The target is a sugar nucleotide-binding protein from Virgibacillus.

Target sequence: MKVCVFGASGYVGSSVYKRFKAIPEITVSGTYLDEPAIVADLVKLDINEPESFSNYYKAMQPDVVVWSVMRGPQEHQLTEHGLLHLLTHLTPETKLVYISSDFVYSAGNGPYDEEDPATPLPDDHELNNYANAKVKAERFITNELTNYVILRVGLSMGKIRLAGLINEQINFPIIYGQVSQLHSVMI

Starting binder: MIFKASEIEDIEISELKDGDKTYYKITIYFKDGSKLIKIVESDDSDDIFADALFEVIKLFVVN

This is the structural model for those sequences.
């Protein structure tokens, strides 16, 4: 299985890359732009440059893409250029795992469910650029793709929210024996 | 255990400590009111949330 992690030098992306690299059955590639990688094997890639993106993607031919790119003030540019380049290359055989934010829930104090619509923040909100870019990205994915997962991540209070339309069977293994770092409990 | 992702209502991650070791608990809440709990030892206390998020991502990547 081939996995490409875009934004692999970031907080989420570096953990994802490192963990996939430790799985023998997985071939993982990770990209970065500006920050020195915590891992020497990351590929420098400007996702906004269409030729560079295409050359990388065609060489990798991934089974799974993890999109963990985050640029704060530049989030709209990453959505309009980088993500759209990805969408032109994806096929139904390739799964997109998109890392979104719980800021797409602009109303209420939660909890939310996976079917709650993304709602843009008011234009004068301090987080508008970031949140509205994530809303736009989710709309692109849900309109154009059939094989995706959108994970709306809330880093506050240690909660992760699952968002997006997923019609997929998940095997949650109960692991017995030699995996000392993993415990599974069914309640 | 096999379930459809559409049966999931919510996924929650919380930190657990046992002496010097840090664990994270992944709780999957299902729409029928049942839940599944997975407890994982953290390799890096500075990245506990990112490590726990990886375990959730892995549910959708490696079945």
């Amino acid at each position: 299985m081939k996995v490409c992690v875009f934004g692999a030098s970031g907080y989420v992306g570096s953990s994802v890359y490192k963990r996939f690299k430790a799985i023998p059955e997985i071939t993982v590639s990770g990209t970065y732009l500006d920050e020195p990688a915590i891992v020497a094997d990351l590929v420098k890639l400007d996702i906004n440059e269409p030729e560079s993106f295409s050359n990388y993607y065609k060489a990798m031919q991934p089974d799974v893409v993890v999109w963990s790119v985050m640029r704060g003030p530049q989030e709209h540019q990453l959505t309009e250029h980088g993500l759209l380049h990805l969408l032109t290359h994806l096929t139904p055989e390739t799964k997109l795992v998109y890392i979104s934010s719980d800021f797409v829930y602009s109303a209420g104090n939660g909890p939310y469910d996976e079917e709650d619509p993304a709602t843009p923040l008011p234009d004068d909100h301090e987080l508008n650029n970031y949140a509205n870019a994530k809303v736009k990205a989710e709309r692109f994915i849900t309109n154009e793709l059939t094989n995706y997962v959108i994970l709306r991540v809330g880093l506050s209070m240690g909660k992760i929210r699952l968002a997006g339309l997923i019609n997929e069977q998940i095997n949650f293994p109960i692991i017995y024996g030699q995996v000392s770092q993993l415990h599974s409990v069914m309640i | 255990m096999i379930f459809k992702a559409s049966e999931i209502e919510d996924i929650e991650i919380s930190e657990l400590k046992d002496g010097d070791k840090t664990y994270y608990k992944i709780t999957i809440y299902f729409k029928d009111g049942s839940k599944l709990i997975k407890i994982v030892e953290s390799d890096d206390s500075d990245d506990i949330f990112a490590d726990a998020l990886f375990e959730v991502i892995k549910l959708f990547v490696v079945n």

All structures and outcomes here are computed predictions, not experimental measurements.

Problem: Binder F3, in the first strand, pairs its backbone with target I170 and packs on I170 and F172, while binder V40 has no steady contact. Is F3L with V40F a predicted upgrade over the starting design?

Solution: No, it's a sideways move, so the start remains the current lead. L3 keeps the pairing and target F172 but loses its packing on I170. F40 reaches target V179, perhaps compensating.

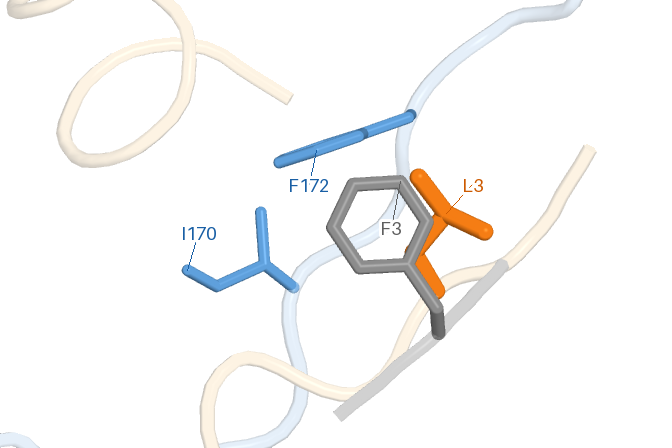
F3L beside target I170 and F172, with the old side chain gray, the new one orange and target residues blue. Throughout, dashed lines are the polar contacts of just the one model drawn; some don't hold up in repeat predictions, and the text doesn't count them.

Problem: Binder E12 and D51 form salt bridges with target K159 and R19, I13 touches target G158 and I160, and helix residue F49 packs on target V153, G158 and I160. If I introduce E12W, I13H, F49H and D51Y, does predicted binding go down?

Solution: No, it holds steady. H49 barely reaches the target, but W12 and Y51 trade salt bridges for packing, and H13 keeps the backbone bond to G158. Binder D46 picks up target R19, which may offset the losses.

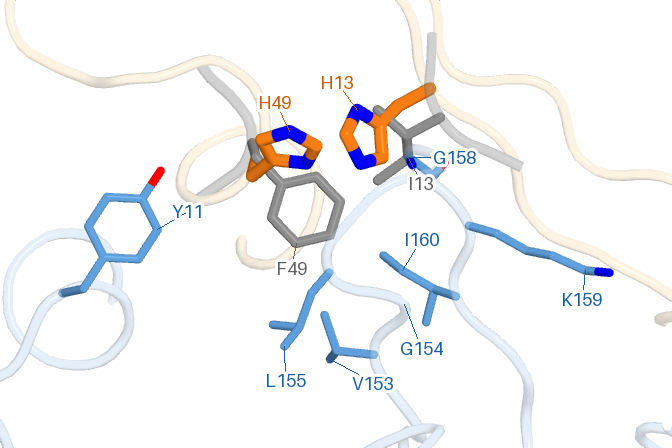
F49H and I13H near target Y11, V153, G158 and I160.

Problem: On the binder's helix, F54, I57 and V61 all pack on target F20, while strand residue E41 has no steady contact. Could you check whether E41K, F54Y, I57S and V61A give the target a stronger predicted partner?

Solution: No, a far weaker one, with no reliable docking. Shrinking I57 and V61 plausibly strips the helix of hydrophobic grip, though no mutation is isolated.

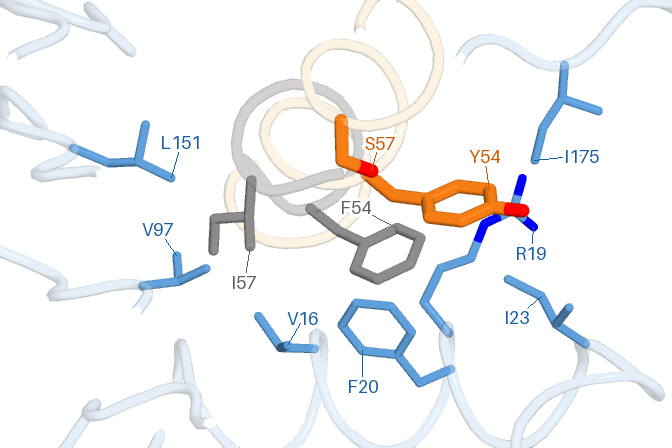
F54Y and I57S near target V16, R19 and F20.

Problem: Binder K4 grazes target E168 and Q169, and F49 rests on target V153, G158 and I160. Can K4E with F49L be regarded as beneficial for predicted engagement?

Solution: No, it is detrimental, and the binder docks differently. E4 has no steady contact, and L49 lies against target I160 and R161. Repulsion between E4 and target E168 could contribute.

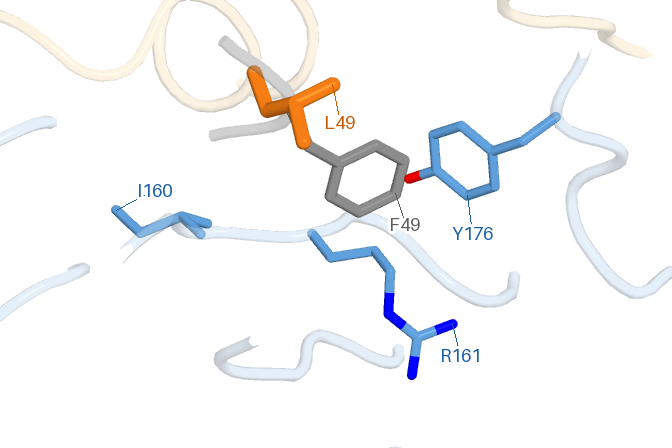
F49L with target I160, R161 and Y176, the old binder overlaid on the variant's pose.

Problem: Binder helix residue L53 packs on target V12, V153 and I160. Binder F60 packs on target V149, L162 and I170, and its backbone bonds to target K95. Is L53F with F60H a predicted upgrade?

Solution: No, it's a large downgrade, leaving the binder's placement uncertain. F53 may crowd its site, or polar H60 may suit its greasy surroundings poorly.

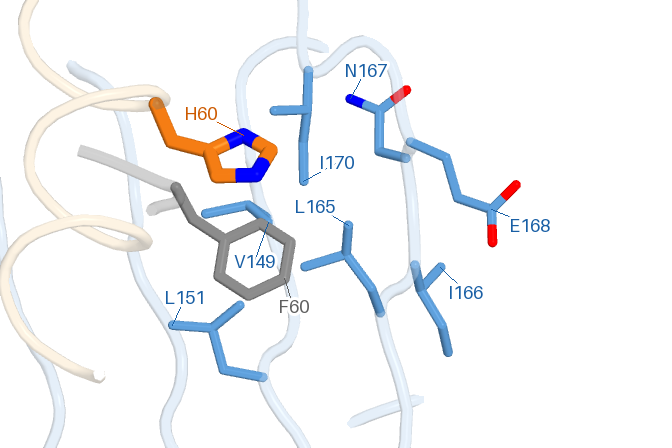
F60H near target V149, L151 and I170.

Problem: Binder D10, in the second strand, forms a salt bridge with target R161, and helix residue L59 packs on target I170 and F172. If I introduce D10E and L59I, does predicted binding go down?

Solution: No, it goes up, and this variant becomes the current lead. E10 bridges to both target K159 and R161, while I59 keeps the same partners. Glutamate's longer reach is a likely reason, although the mutations come together.

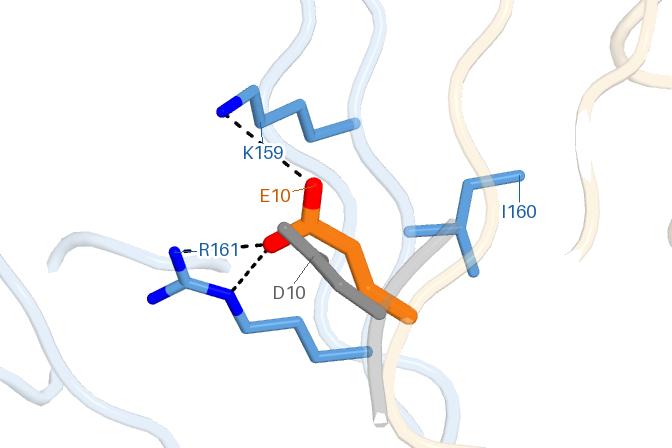
D10E with target K159, I160 and R161.

Problem: Binder loop residue A5 bonds to the backbone of target E168 and packs on I170, while I59 touches target I170 and F172. Do A5V and I59M give the target a stronger predicted partner than the current lead?

Solution: No, an equivalent one. V5 adds packing on target I166 and E168, and M59 keeps its neighbours. Contacts lost along the binder's helix may cancel the gain.

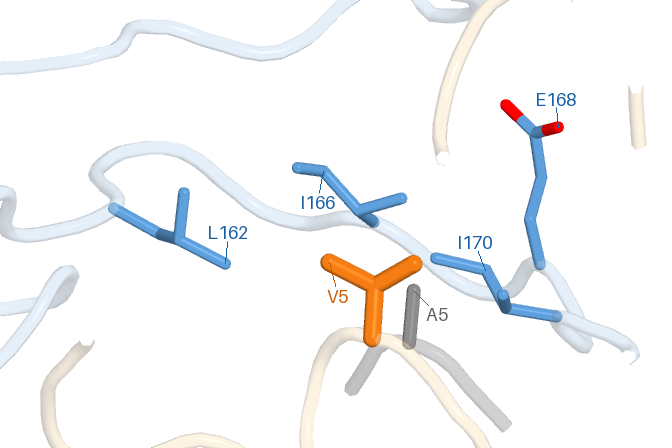
A5V near target L162, I166, E168 and I170.

Problem: Binder I13 packs on and pairs with target G158. The binder's terminal N63 hydrogen-bonds to target K95 and N171 and packs on I170. Can I13V with N63P be regarded as beneficial for predicted engagement?

Solution: No, it is detrimental, and the pose shifts. V13 keeps only the backbone bond, and P63 has no steady contact. Proline cannot donate hydrogen bonds, which probably loosens that end.

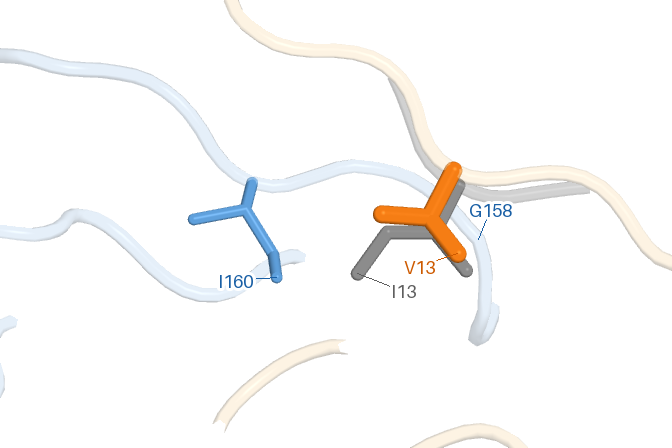
I13V beside target G158 and I160.

Problem: On the binder's helix, D51 forms a salt bridge with target R19, and F54 packs on target V16, R19 and F20. Is D51E with F54Y a predicted upgrade?

Solution: Yes, it's an upgrade, and both mutations join the current lead. E51 keeps the bridge and adds packing on R19, which binder D43 now also engages, so a better grip on this arginine may explain the gain. Y54 retains its partners, suggesting that F54Y alone did not cause the earlier collapse.

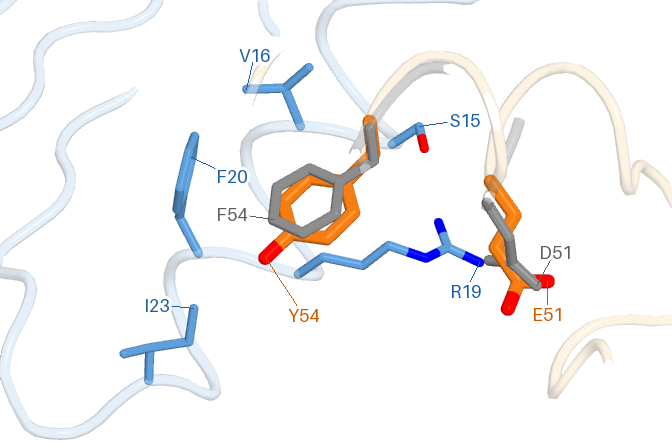
F54Y and D51E near target V16, R19 and F20.

Problem: Binder L36 packs on target F172, D44 bridges to target K18 and R19, E51 bridges to R19, and binder Y23 has no steady contact. If I introduce Y23K, L36N, D44E and E51M, does predicted binding go down?

Solution: Yes, it drops. K23, N36 and E44 make no steady contact, and M51 only packs on R19, though binder D46 takes over the bridges. Binder M1 and F3 also lose target F172, so polar N36 may be unsettling that hydrophobic cluster.

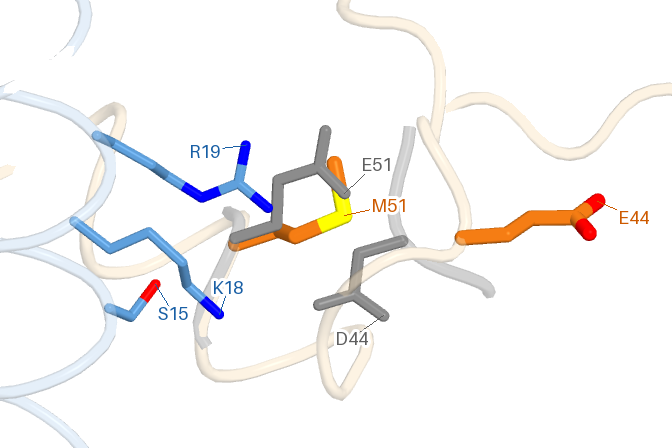
E51M and D44E near target S15, K18 and R19.

Problem: Binder loop residue I8 packs on target L162, while strand residue K35 has no steady contact. Could you check whether I8D and K35Y give the target a stronger predicted partner?

Solution: No, a far weaker one, with no trustworthy complex. Aspartate would put a charge against a leucine, near acidic target D113 and E114, but Y35 may share the blame.

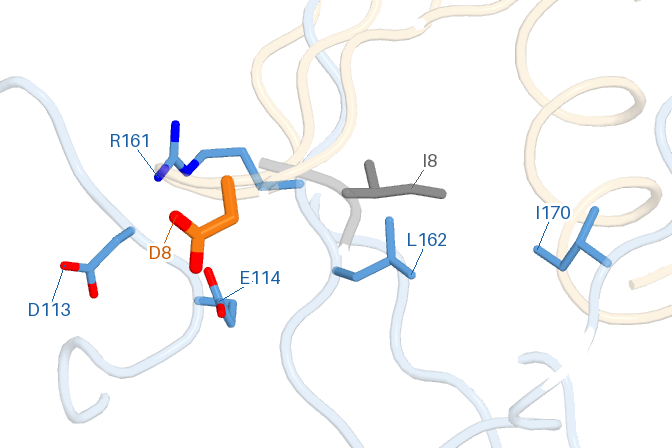
I8D near target D113, E114 and L162, the variant overlaid on the earlier design's pose.

Problem: Binder F3 pairs with target I170 and packs on I170 and F172, while loop residue D47 hydrogen-bonds to and packs on target Y11. Can F3M with D47F be regarded as beneficial for predicted engagement?

Solution: No, it is strongly detrimental, and the binder sits differently. M3 has no steady contact, and F47 only brushes target R19. Since leucine was tolerated at position 3, losing the bond to Y11 may matter, though methionine could also fit poorly.

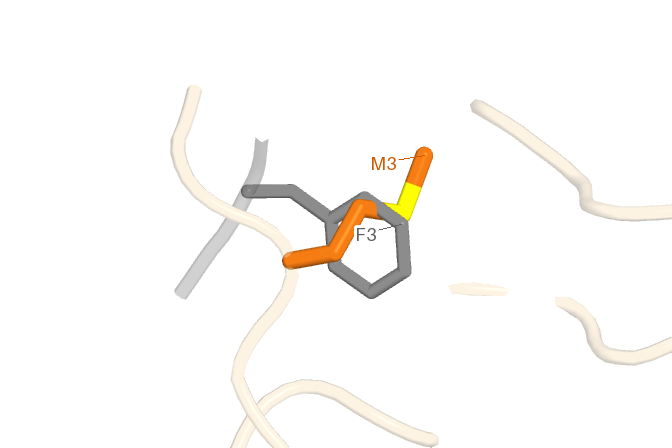
F3M, the old binder overlaid on the variant's pose, with no target residue close enough to draw.

Problem: Binder I11, in the second strand, pairs its backbone with target I160, while loop residue K31 has no steady contact in the current lead. Is I11Y with K31I a predicted upgrade?

Solution: No, it's a large downgrade, and no dependable pose emerges. A bulky tyrosine may obstruct the strand pairing, but the contacts cannot settle this.

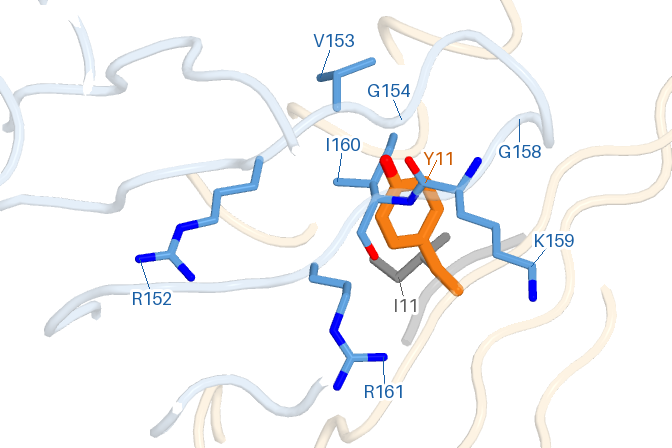
I11Y near target V153, K159 and I160, the variant overlaid on the earlier design's pose.

Problem: Binder E10 bridges to target K159 and R161, L53 packs on target V153 and I160, I59 packs on target I170 and F172, and I37 has no steady contact. If I introduce E10Q, I37F, L53S and I59V, does predicted binding go down?

Solution: Yes, it drops. Q10 hydrogen-bonds to R161 but loses the salt bridges, S53 scarcely reaches I160, V59 loses I170, and F37 only grazes the target. Lost charge and thinner packing probably both contribute.

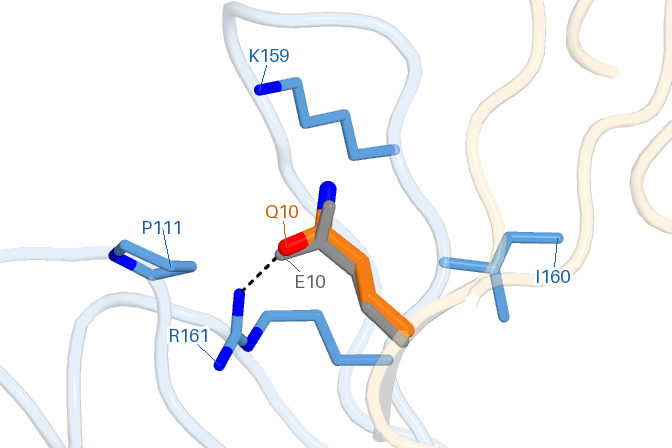
E10Q with target K159, I160 and R161.

Problem: In the binder's fourth strand, L36 packs on target F172, while I37, V40 and helix residue A52 have no steady contact. Do L36A, I37T, V40G and A52G give the target a stronger predicted partner?

Solution: Yes, a stronger partner, which becomes the current lead. A36 still packs on F172, T37 skims the target, and neither glycine makes steady contact. Elsewhere, binder E9 gains target R161 and S45 gains target K18. Smaller side chains may let the binder settle, but the local contacts don't explain the gain.

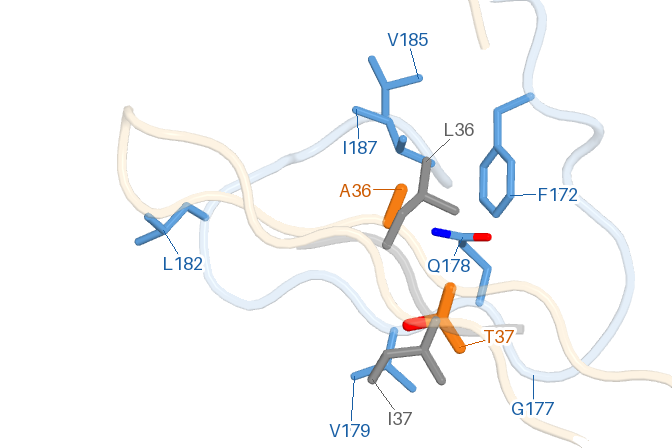
I37T and L36A near target F172, G177 and V179.

Problem: Binder D47 hydrogen-bonds to and packs on target Y11, and F49 now packs on target M157 and G158. Can D47N with F49H be regarded as beneficial for predicted engagement?

Solution: No, it is detrimental. N47 keeps Y11, but H49 touches only M157, and binder S45 loses its bonds to target K18 and R19. An earlier H49 variant held steady, so the loop's lost charge may matter, or the cost of H49 may depend on context.

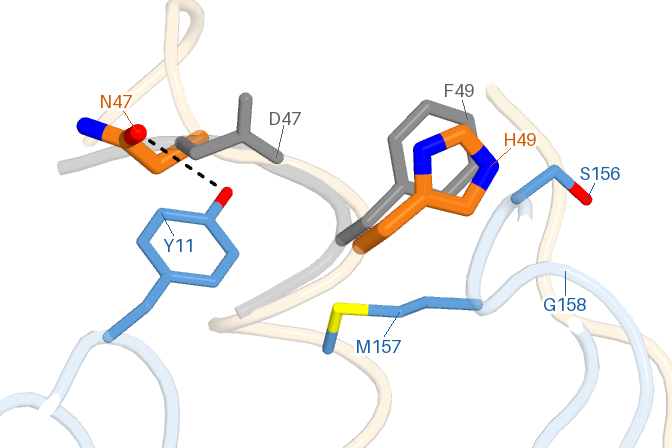
F49H and D47N near target Y11, M157 and G158.

The best design carries D10E, L36A, I37T, V40G, D51E, A52G, F54Y and L59I, and is predicted to bind far better than the start.

Final binder: MIFKASEIEEIEISELKDGDKTYYKITIYFKDGSKATKIGESDDSDDIFAEGLYEVIKIFVVN

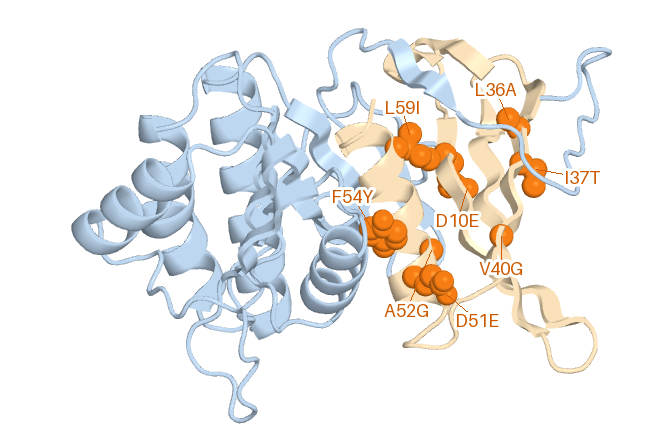
The final complex, target pale blue and binder pale orange, with side chains that differ from the start as orange spheres.

The predictions favor backbone pairing of binder M1, F3 and A5 with target F172, I170 and E168, and of binder I11 and I13 with target I160 and G158. They favor hydrophobic side chains at binder positions 3, 8, 53, 57, 59, 60 and 61, with aromatic rings at 49 and 54, covering target V16, F20, G158, I160, L162, I170 and F172. Around this core, they prefer glutamate at binder 10 for target K159 and R161, glutamate at 51 and an acidic loop for target K18 and R19, and aspartate at 47 for target Y11.

Since every variant combines mutations, the warnings are tentative. The predictions argue against polar residues at binder 8, 36, 53, 57 and 60, bulky rings at 11, 47 and 53, proline at 63, and removing the charge at 10 or 47.